Fitting a Minibinder to the Loops of a Phosphoribosylanthranilate Isomerase

A site made of loops poses a mixed chemical problem. Nonpolar side chains lie beside charged ones and exposed backbone groups, so a binder must cover the greasy surfaces without stranding polar atoms away from water. Here the site belongs to N-(5'-phosphoribosyl)anthranilate isomerase from Vulcanisaeta, and the binder is a helical protein of 93 residues. All structures and binding outcomes below are computed predictions, not experimental measurements.

Target sequence: MTLLKICGVTNVRDAVMVSGYADYVGVIVHSRVPTPRLVNGETAREMIRSVRGVRVVGVVEGLELIDAAKLVSDLGFDVLQYHGDFEPSGEVMDLFNDLGIKLAPVLTYVGDKSIIDRAAKLSLINYVEYVLIDAPKTNFTKYEHGLKLPLDVIREASAIPRVGVAGGINPGNVSLVMRYRPFLIDVSSGVEKSPGIKDEELVRRVAEVVRGVR

Starting binder: GSSSSSAKLDKVIDKIIKELNKAPPEIYGTDKKYQKAVKALLAEAKAIVGDPGSEKGKLLKELDEAVDAFFAAPADQIEDAADELQNKLNKFN

In silico complex, binder last:
Amino acid sequence: MTLLKICGVTNVRDAVMVSGYADYVGVIVHSRVPTPRLVNGETAREMIRSVRGVRVVGVVEGLELIDAAKLVSDLGFDVLQYHGDFEPSGEVMDLFNDLGIKLAPVLTYVGDKSIIDRAAKLSLINYVEYVLIDAPKTNFTKYEHGLKLPLDVIREASAIPRVGVAGGINPGNVSLVMRYRPFLIDVSSGVEKSPGIKDEELVRRVAEVVRGVR
Amino acid sequence: GSSSSSAKLDKVIDKIIKELNKAPPEIYGTDKKYQKAVKALLAEAKAIVGDPGSEKGKLLKELDEAVDAFFAAPADQIEDAADELQNKLNKFN
Repeated sequence: MTLLKICGVTNVRDAVMVSGYADYVGVIVHSRVPTPRLVNGETAREMIRSVRGVRVVGVVEGLELIDAAKLVSDLGFDVLQYHGDFEPSGEVMDLFNDLGIKLAPVLTYVGDKSIIDRAAKLSLINYVEYVLIDAPKTNFTKYEHGLKLPLDVIREASAIPRVGVAGGINPGNVSLVMRYRPFLIDVSSGVEKSPGIKDEELVRRVAEVVRGVR
Repeated sequence: GSSSSSAKLDKVIDKIIKELNKAPPEIYGTDKKYQKAVKALLAEAKAIVGDPGSEKGKLLKELDEAVDAFFAAPADQIEDAADELQNKLNKFN
């Protein structure tokens, strides 16, 4: 069964709406670069308190792993989605066990499929919730139907348990991705009516395709 | 013929992508050299297509507008402007 994550949720209304469709709700709480989807800690706490039946994911880029884990744990998230490098170790395992949260590492595809093998290795770690293969925000391509990853990367990643895919997924192309039945799909701007504001009809359309393939 | 023109257009679109990938997305409006290079390639693409009212001509107009918006975007809008530009590029697949 493919899990659905909706990321870049910025407000309580959208968090509650998305929680009726998705298995994961993603909230960006620290970013290296400006983004309209950045949410402050007080709003993040309110969003977390407002949803049930979903896992809440704190998304962080631009902090060291220890600081990122402490931040999302303090805010009340279930999972840290981490846009940065780290070395697996006993100390990292102890950190996540002590904080009681899981890790979702992000690996960015820039033309080298060796990240798929790395995703497979990371996915075996017991404190890892999932590994996400993502596209660079600014690497322009000619991939099919608005996807930011090539279909062969999506296919190969989809063969691996606990590895998800992201990048340009929307109601018009989600059925192509679902041919490969990935563990998880991550959707953000593809279900928005404006930057940082989700559109329920677009969310419903994606969720129906994901559920219909099950 | 049209297959030769289509191959020429595809090659110019590839050059546009390569040129766009030289500019960091966090920099808005600051280096006219990259924008000028991309705009010259768009003019080349339009010359290959010929008719601005054709399907490809209309797609090139939309691409041109998305390029302008991308180079004009403030830092907190560059990612979304890049997504829109990518959407226009994908129509040439």

At the outset, binder residues Ile17, Leu20 and Asn21 in helix 1, Phe70 in helix 3, and Ala82, Leu85, Gln86 and Leu89 in helix 4 surround the target's Phe140. Binder Asp14, Asp80 and Asp83 form salt bridges with target Lys142, Arg37 and Lys148, respectively. Each trial places substitutions in the running best, initially this design, and is compared with it.

Trial 1 makes Asp14Gly/Ala82Ile/Leu89Gln, and predicted binding is much weaker. No reliable pose emerges, so the new contacts are unknown. Glycine cannot keep the salt bridge to target Lys142, isoleucine may crowd target Phe140, and glutamine puts a polar group where leucine touched that ring. Any of these could contribute.

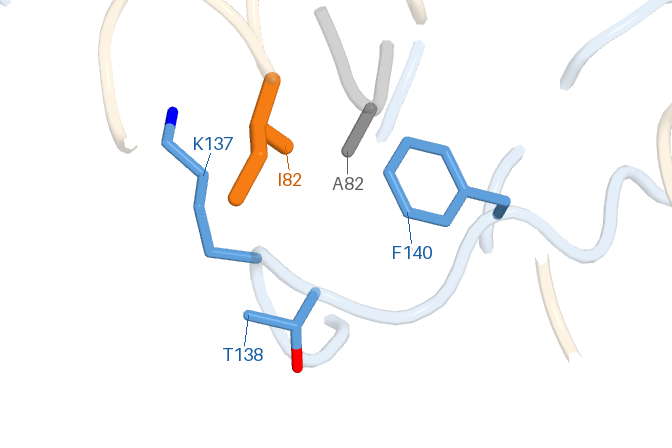
Ala82Ile near target Lys137, Thr138 and Phe140, with the old side chain gray, the new one orange and target residues blue. These views use one predicted model apiece and draw its polar contacts as dashes; the discussion ignores those that don't recur across predictions.

In trial 2, Asp76Ile is predicted to bind better. The aspartate in helix 4 touched only target Pro34, whereas isoleucine lies against Pro34, Thr35 and Pro36. Proline rings offer hydrocarbon surface and no partner for a charge, which probably explains the preference. This variant becomes the running best.

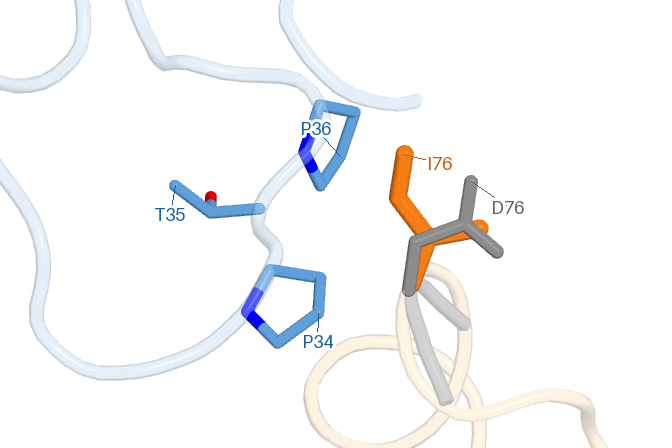
Asp76Ile beside target Pro34, Thr35 and Pro36.

Trial 3 introduces Ile27Lys/Ile48Val/Gln86Asn, and predicted binding is stronger. Binder positions 27, in a loop, and 48, in helix 2, have no lasting contact with the target before or after. The shorter amide at 86 still touches target Phe140 but moves its hydrogen bond from the backbone of Thr141 to that of Asn139. That shift may help, although no substitution is tested alone. All three are carried forward.

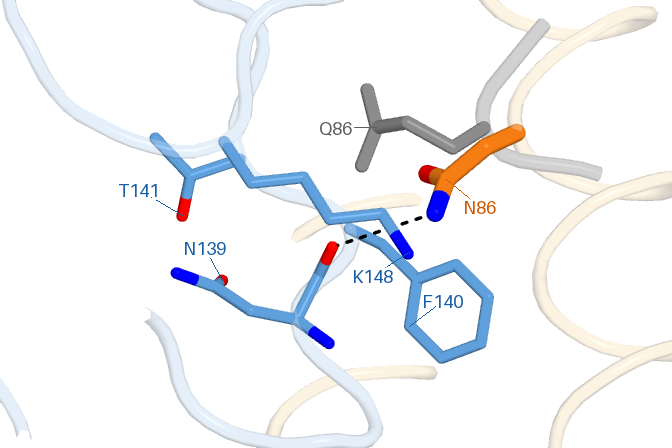
Gln86Asn with target Asn139, Phe140, Thr141 and Lys148.

With Leu59Ala, trial 4 is predicted to bind far worse. Neither side chain at this helix 3 position steadily touches the target, yet the interface shifts. Binder Asn21 loses a hydrogen bond to target Thr141, and the backbone of binder Phe92 loses one to Lys142, while other contacts appear, including a salt bridge from binder Asp14 to Lys142. The leucine may support the helical bundle from within.

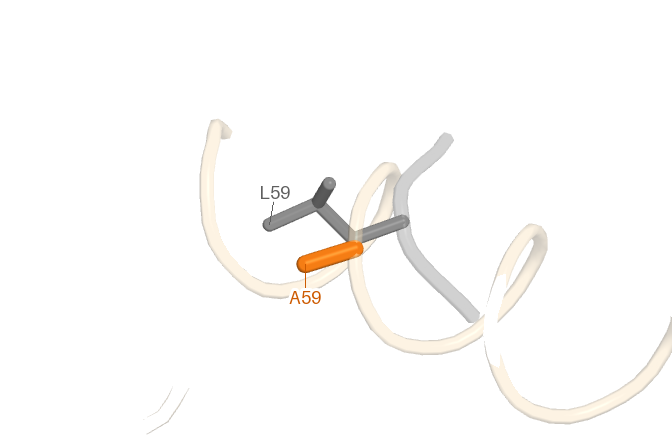
Leu59Ala, with no target residue near enough to draw.

Trial 5 combines Ile17Lys/Ile76Glu/Glu79Asp, giving much weaker predicted binding. The model cannot place the binder with confidence. Lysine brings positive charge to a position touching target Phe140 and Lys142, glutamate returns an acid to the proline patch, and aspartate shortens the side chain that rested on target Lys137.

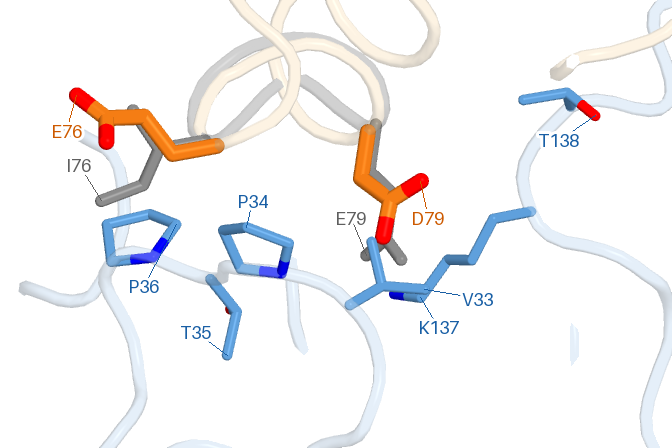
Ile76Glu and Glu79Asp near target Pro34, Thr35, Pro36 and Lys137.

Leu20Phe/Asp80Leu/Leu89Trp, in trial 6, is predicted to bind far worse. Its pose is uncertain. Both original leucines touched target Phe140, and larger aromatic replacements may fill the room that ring needs. Leucine at 80 removes a charge near target Glu192, a possible repulsion, but also forfeits the salt bridge with Arg37.

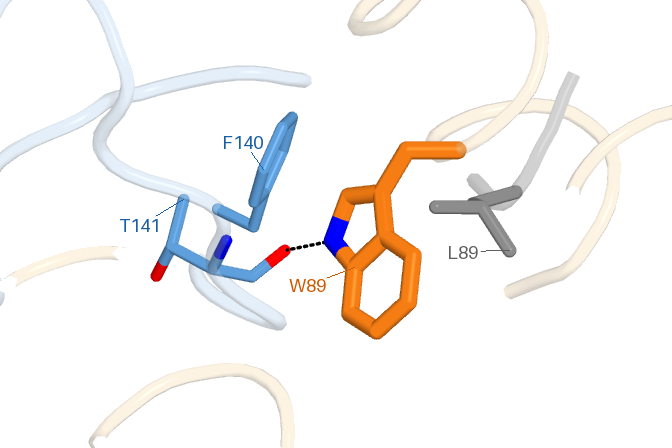
Leu89Trp beside target Phe140 and Thr141.

For Leu20Ile/Asn21Tyr/Phe70Thr in trial 7, predicted binding is much weaker. No dependable arrangement is found. All three original residues touched target Phe140, and Asn21 also hydrogen-bonded to its backbone and to Thr141. Tyrosine is unlikely to reproduce the amide's geometry, while isoleucine and threonine would reshape the pocket walls.

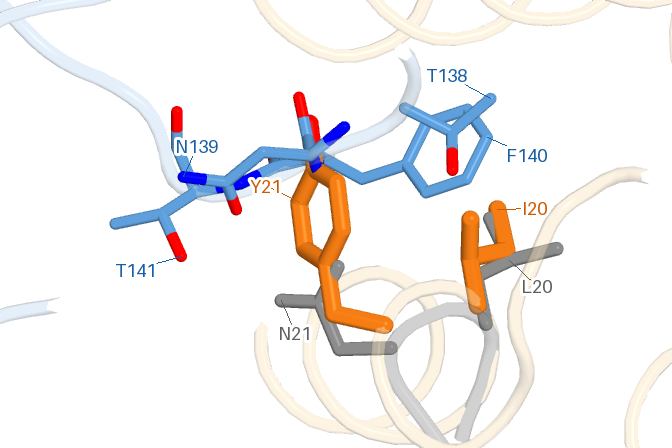
Asn21Tyr and Leu20Ile, overlaid on the earlier design's pose, near target Thr138, Asn139, Phe140 and Thr141.

Trial 8 tests Asp80Met/Leu85Trp/Phe92Glu, which is predicted to bind far worse. The binder's placement is unresolved. Methionine cannot form a salt bridge with target Arg37, and tryptophan may overfill the space beside Phe140. Binder Phe92 bonded to target Lys142 through its backbone, so any effect of glutamate there may be indirect.

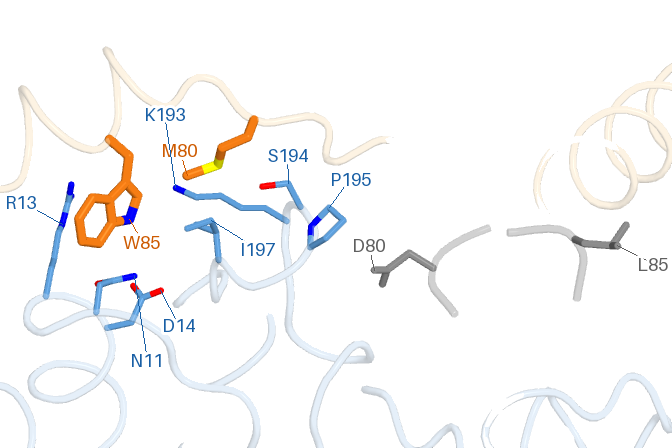
Asp80Met and Leu85Trp, overlaid on the earlier design's pose, with target residues including Lys193, Ser194 and Pro195.

In trial 9, Ile17Val/Tyr28Glu/Ala82Asp makes predicted binding much weaker. There is no trustworthy pose to inspect. Valine trims a side chain touching target Phe140 and Lys142, and glutamate replaces a loop tyrosine that hydrogen-bonded to target Thr138. Aspartate at 82 would put a charge against Phe140, where shedding water is probably costly.

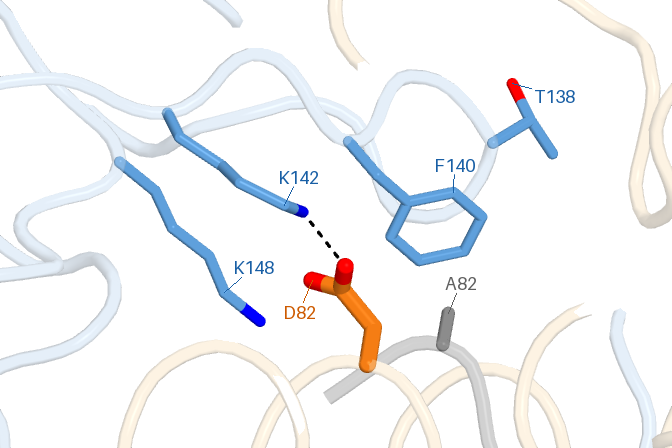
Ala82Asp among target Thr138, Phe140, Lys142 and Lys148.

Trial 10 brings Ile17Arg/Leu20Val/Leu85Gly and is predicted to bind far worse. The model settles on no convincing complex. All three positions lined the pocket for target Phe140. Arginine could repel target Lys142, valine and glycine remove nonpolar surface, and glycine may also loosen helix 4.

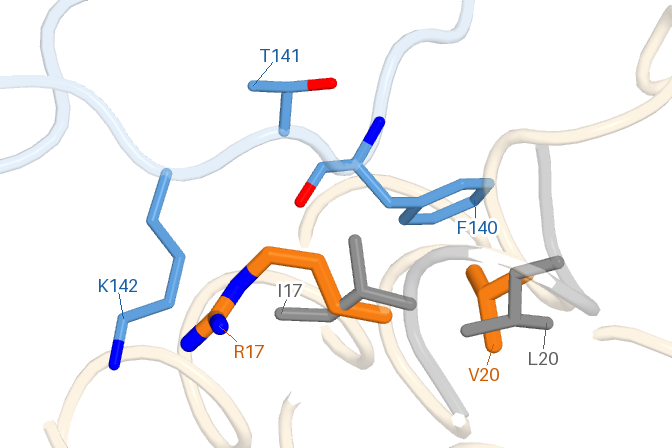
Ile17Arg and Leu20Val, overlaid on the earlier design's pose, beside target Phe140, Thr141 and Lys142.

Predicted binding for trial 11, Asn21Ala/Tyr28Phe/Ile76Glu, is much weaker. Alanine and phenylalanine lack the polar groups that bonded to the target's Thr138–Thr141 stretch, and neither keeps a stable contact. Glutamate touches only target Pro34. The backbone bond from binder Phe92 also disappears, and gains elsewhere, including the Asp14 salt bridge, apparently do not compensate.

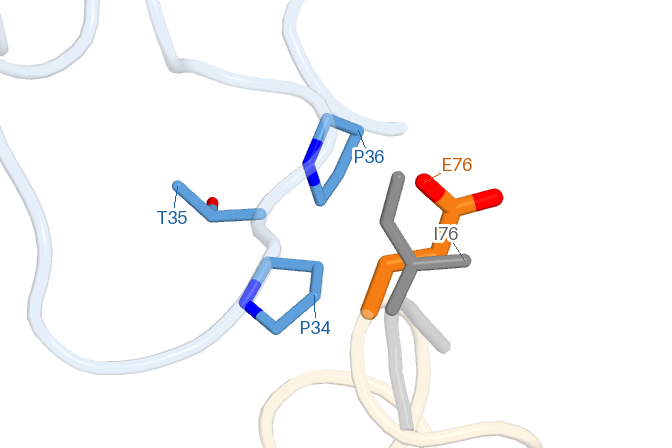
Ile76Glu next to target Pro34, Thr35 and Pro36.

Trial 12 makes Asn21Leu/Ile76Leu/Phe92Asp, and the variant is predicted to bind far worse. Its docking is too uncertain to read. Leucine at 21 cannot supply the amide's hydrogen bonds, and aspartate puts a charge where the ring of Phe92 was. Leucine keeps position 76 nonpolar, but whether it suits the target's prolines cannot be separated from the other substitutions.

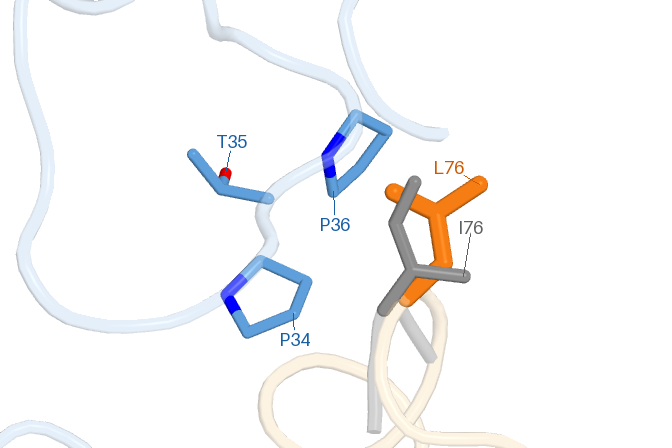
Ile76Leu beside target Pro34, Thr35 and Pro36.

With Ala23Gly/Ile76Glu/Asn86Asp in trial 13, predicted binding is much weaker. Loop position 23 makes no regular target contact in either form. Glutamate again reaches target Pro34 but not Thr35 or Pro36. Aspartate at 86 stays against target Phe140 but bonds to the backbone of Thr141 instead of Asn139, perhaps because it can only accept hydrogen bonds. Binder Phe92 loses its bond to target Lys142.

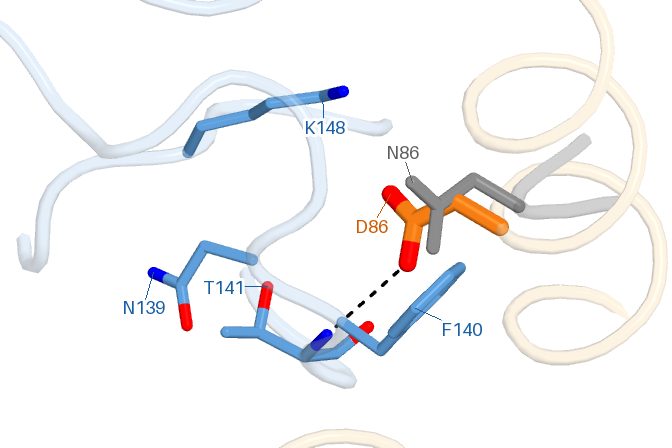
Asn86Asp with target Asn139, Phe140, Thr141 and Lys148.

Trial 14 introduces Ile17Val/Leu85Val/Asn90Gln and is predicted to bind better. Both valines keep their contact with target Phe140. Asn90, in helix 4, only grazed the target, whereas the longer glutamine rests on target Gly146 and hydrogen-bonds to its backbone. Binder Asn21 gains a bond to target Asn139, and binder Asp83 loses one to Ser189. Credit cannot be divided, but the tolerance of Val17 suggests that its companions caused the loss in trial 9. This variant becomes the running best.

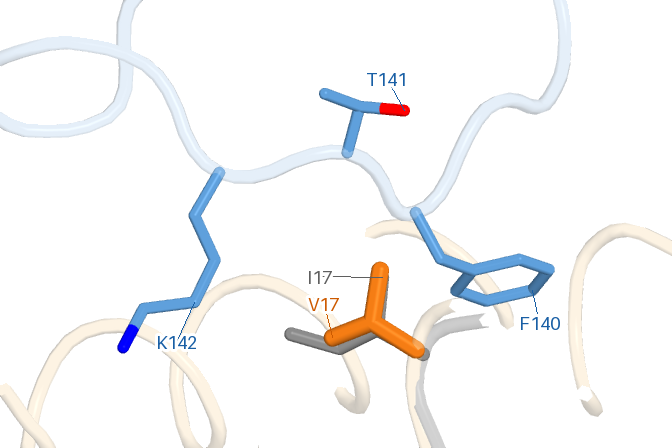
Ile17Val beside target Phe140, Thr141 and Lys142.

In trial 15, Asn93Leu is predicted to bind far worse. The binder's terminal asparagine scarcely met target Lys142, while leucine packs against it, and the Asp14 salt bridge returns. However, binder Asn21 loses its bonds to target Asn139 and Thr141, and binder Leu89 leaves Phe140. Closer contact at the edge may pull the center out of register.

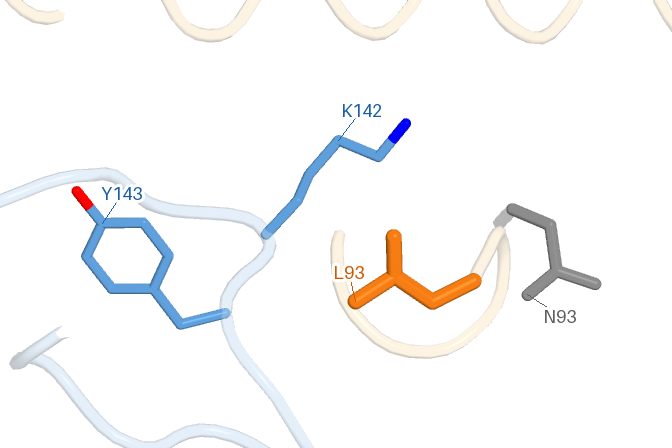
Asn93Leu near target Lys142 and Tyr143.

The best design overall is that of trial 14, carrying Ile17Val/Ile27Lys/Ile48Val/Asp76Ile/Leu85Val/Gln86Asn/Asn90Gln. It is predicted to bind far better than the starting design, and its interface is modelled with confidence.

Final binder: GSSSSSAKLDKVIDKIVKELNKAPPEKYGTDKKYQKAVKALLAEAKAVVGDPGSEKGKLLKELDEAVDAFFAAPAIQIEDAADEVNNKLQKFN

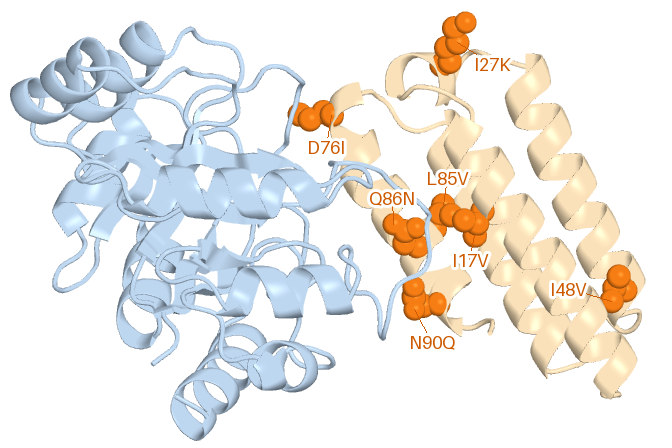
The final complex, with the target pale blue, the binder pale orange and side chains that differ from the start as orange spheres.

For this target, the predictions favor a nonpolar pocket around Phe140, built from binder Val17, Leu20, Phe70, Ala82, Val85 and Leu89. They favor isoleucine at binder position 76 against the target's Pro34–Pro36 patch, the one gain traced to a single substitution. Around the pocket, the favored design uses neutral hydrogen-bonding side chains: Asn21, Tyr28 and Asn86 for the target's Thr138–Thr141 stretch, and Gln90 for the backbone of Gly146. It keeps binder Asp80 and Asp83 opposite target Arg37 and Lys148.

The predictions disfavor an acid at binder position 76, alanine in place of Leu59, and leucine at 93. They also argue against charge or added bulk in the pocket and against replacing Asn21, although that evidence comes only from combined substitutions. The salt bridge from binder Asp14 to target Lys142 appears dispensable, since the best design lacks it and several variants predicted to bind worse have it.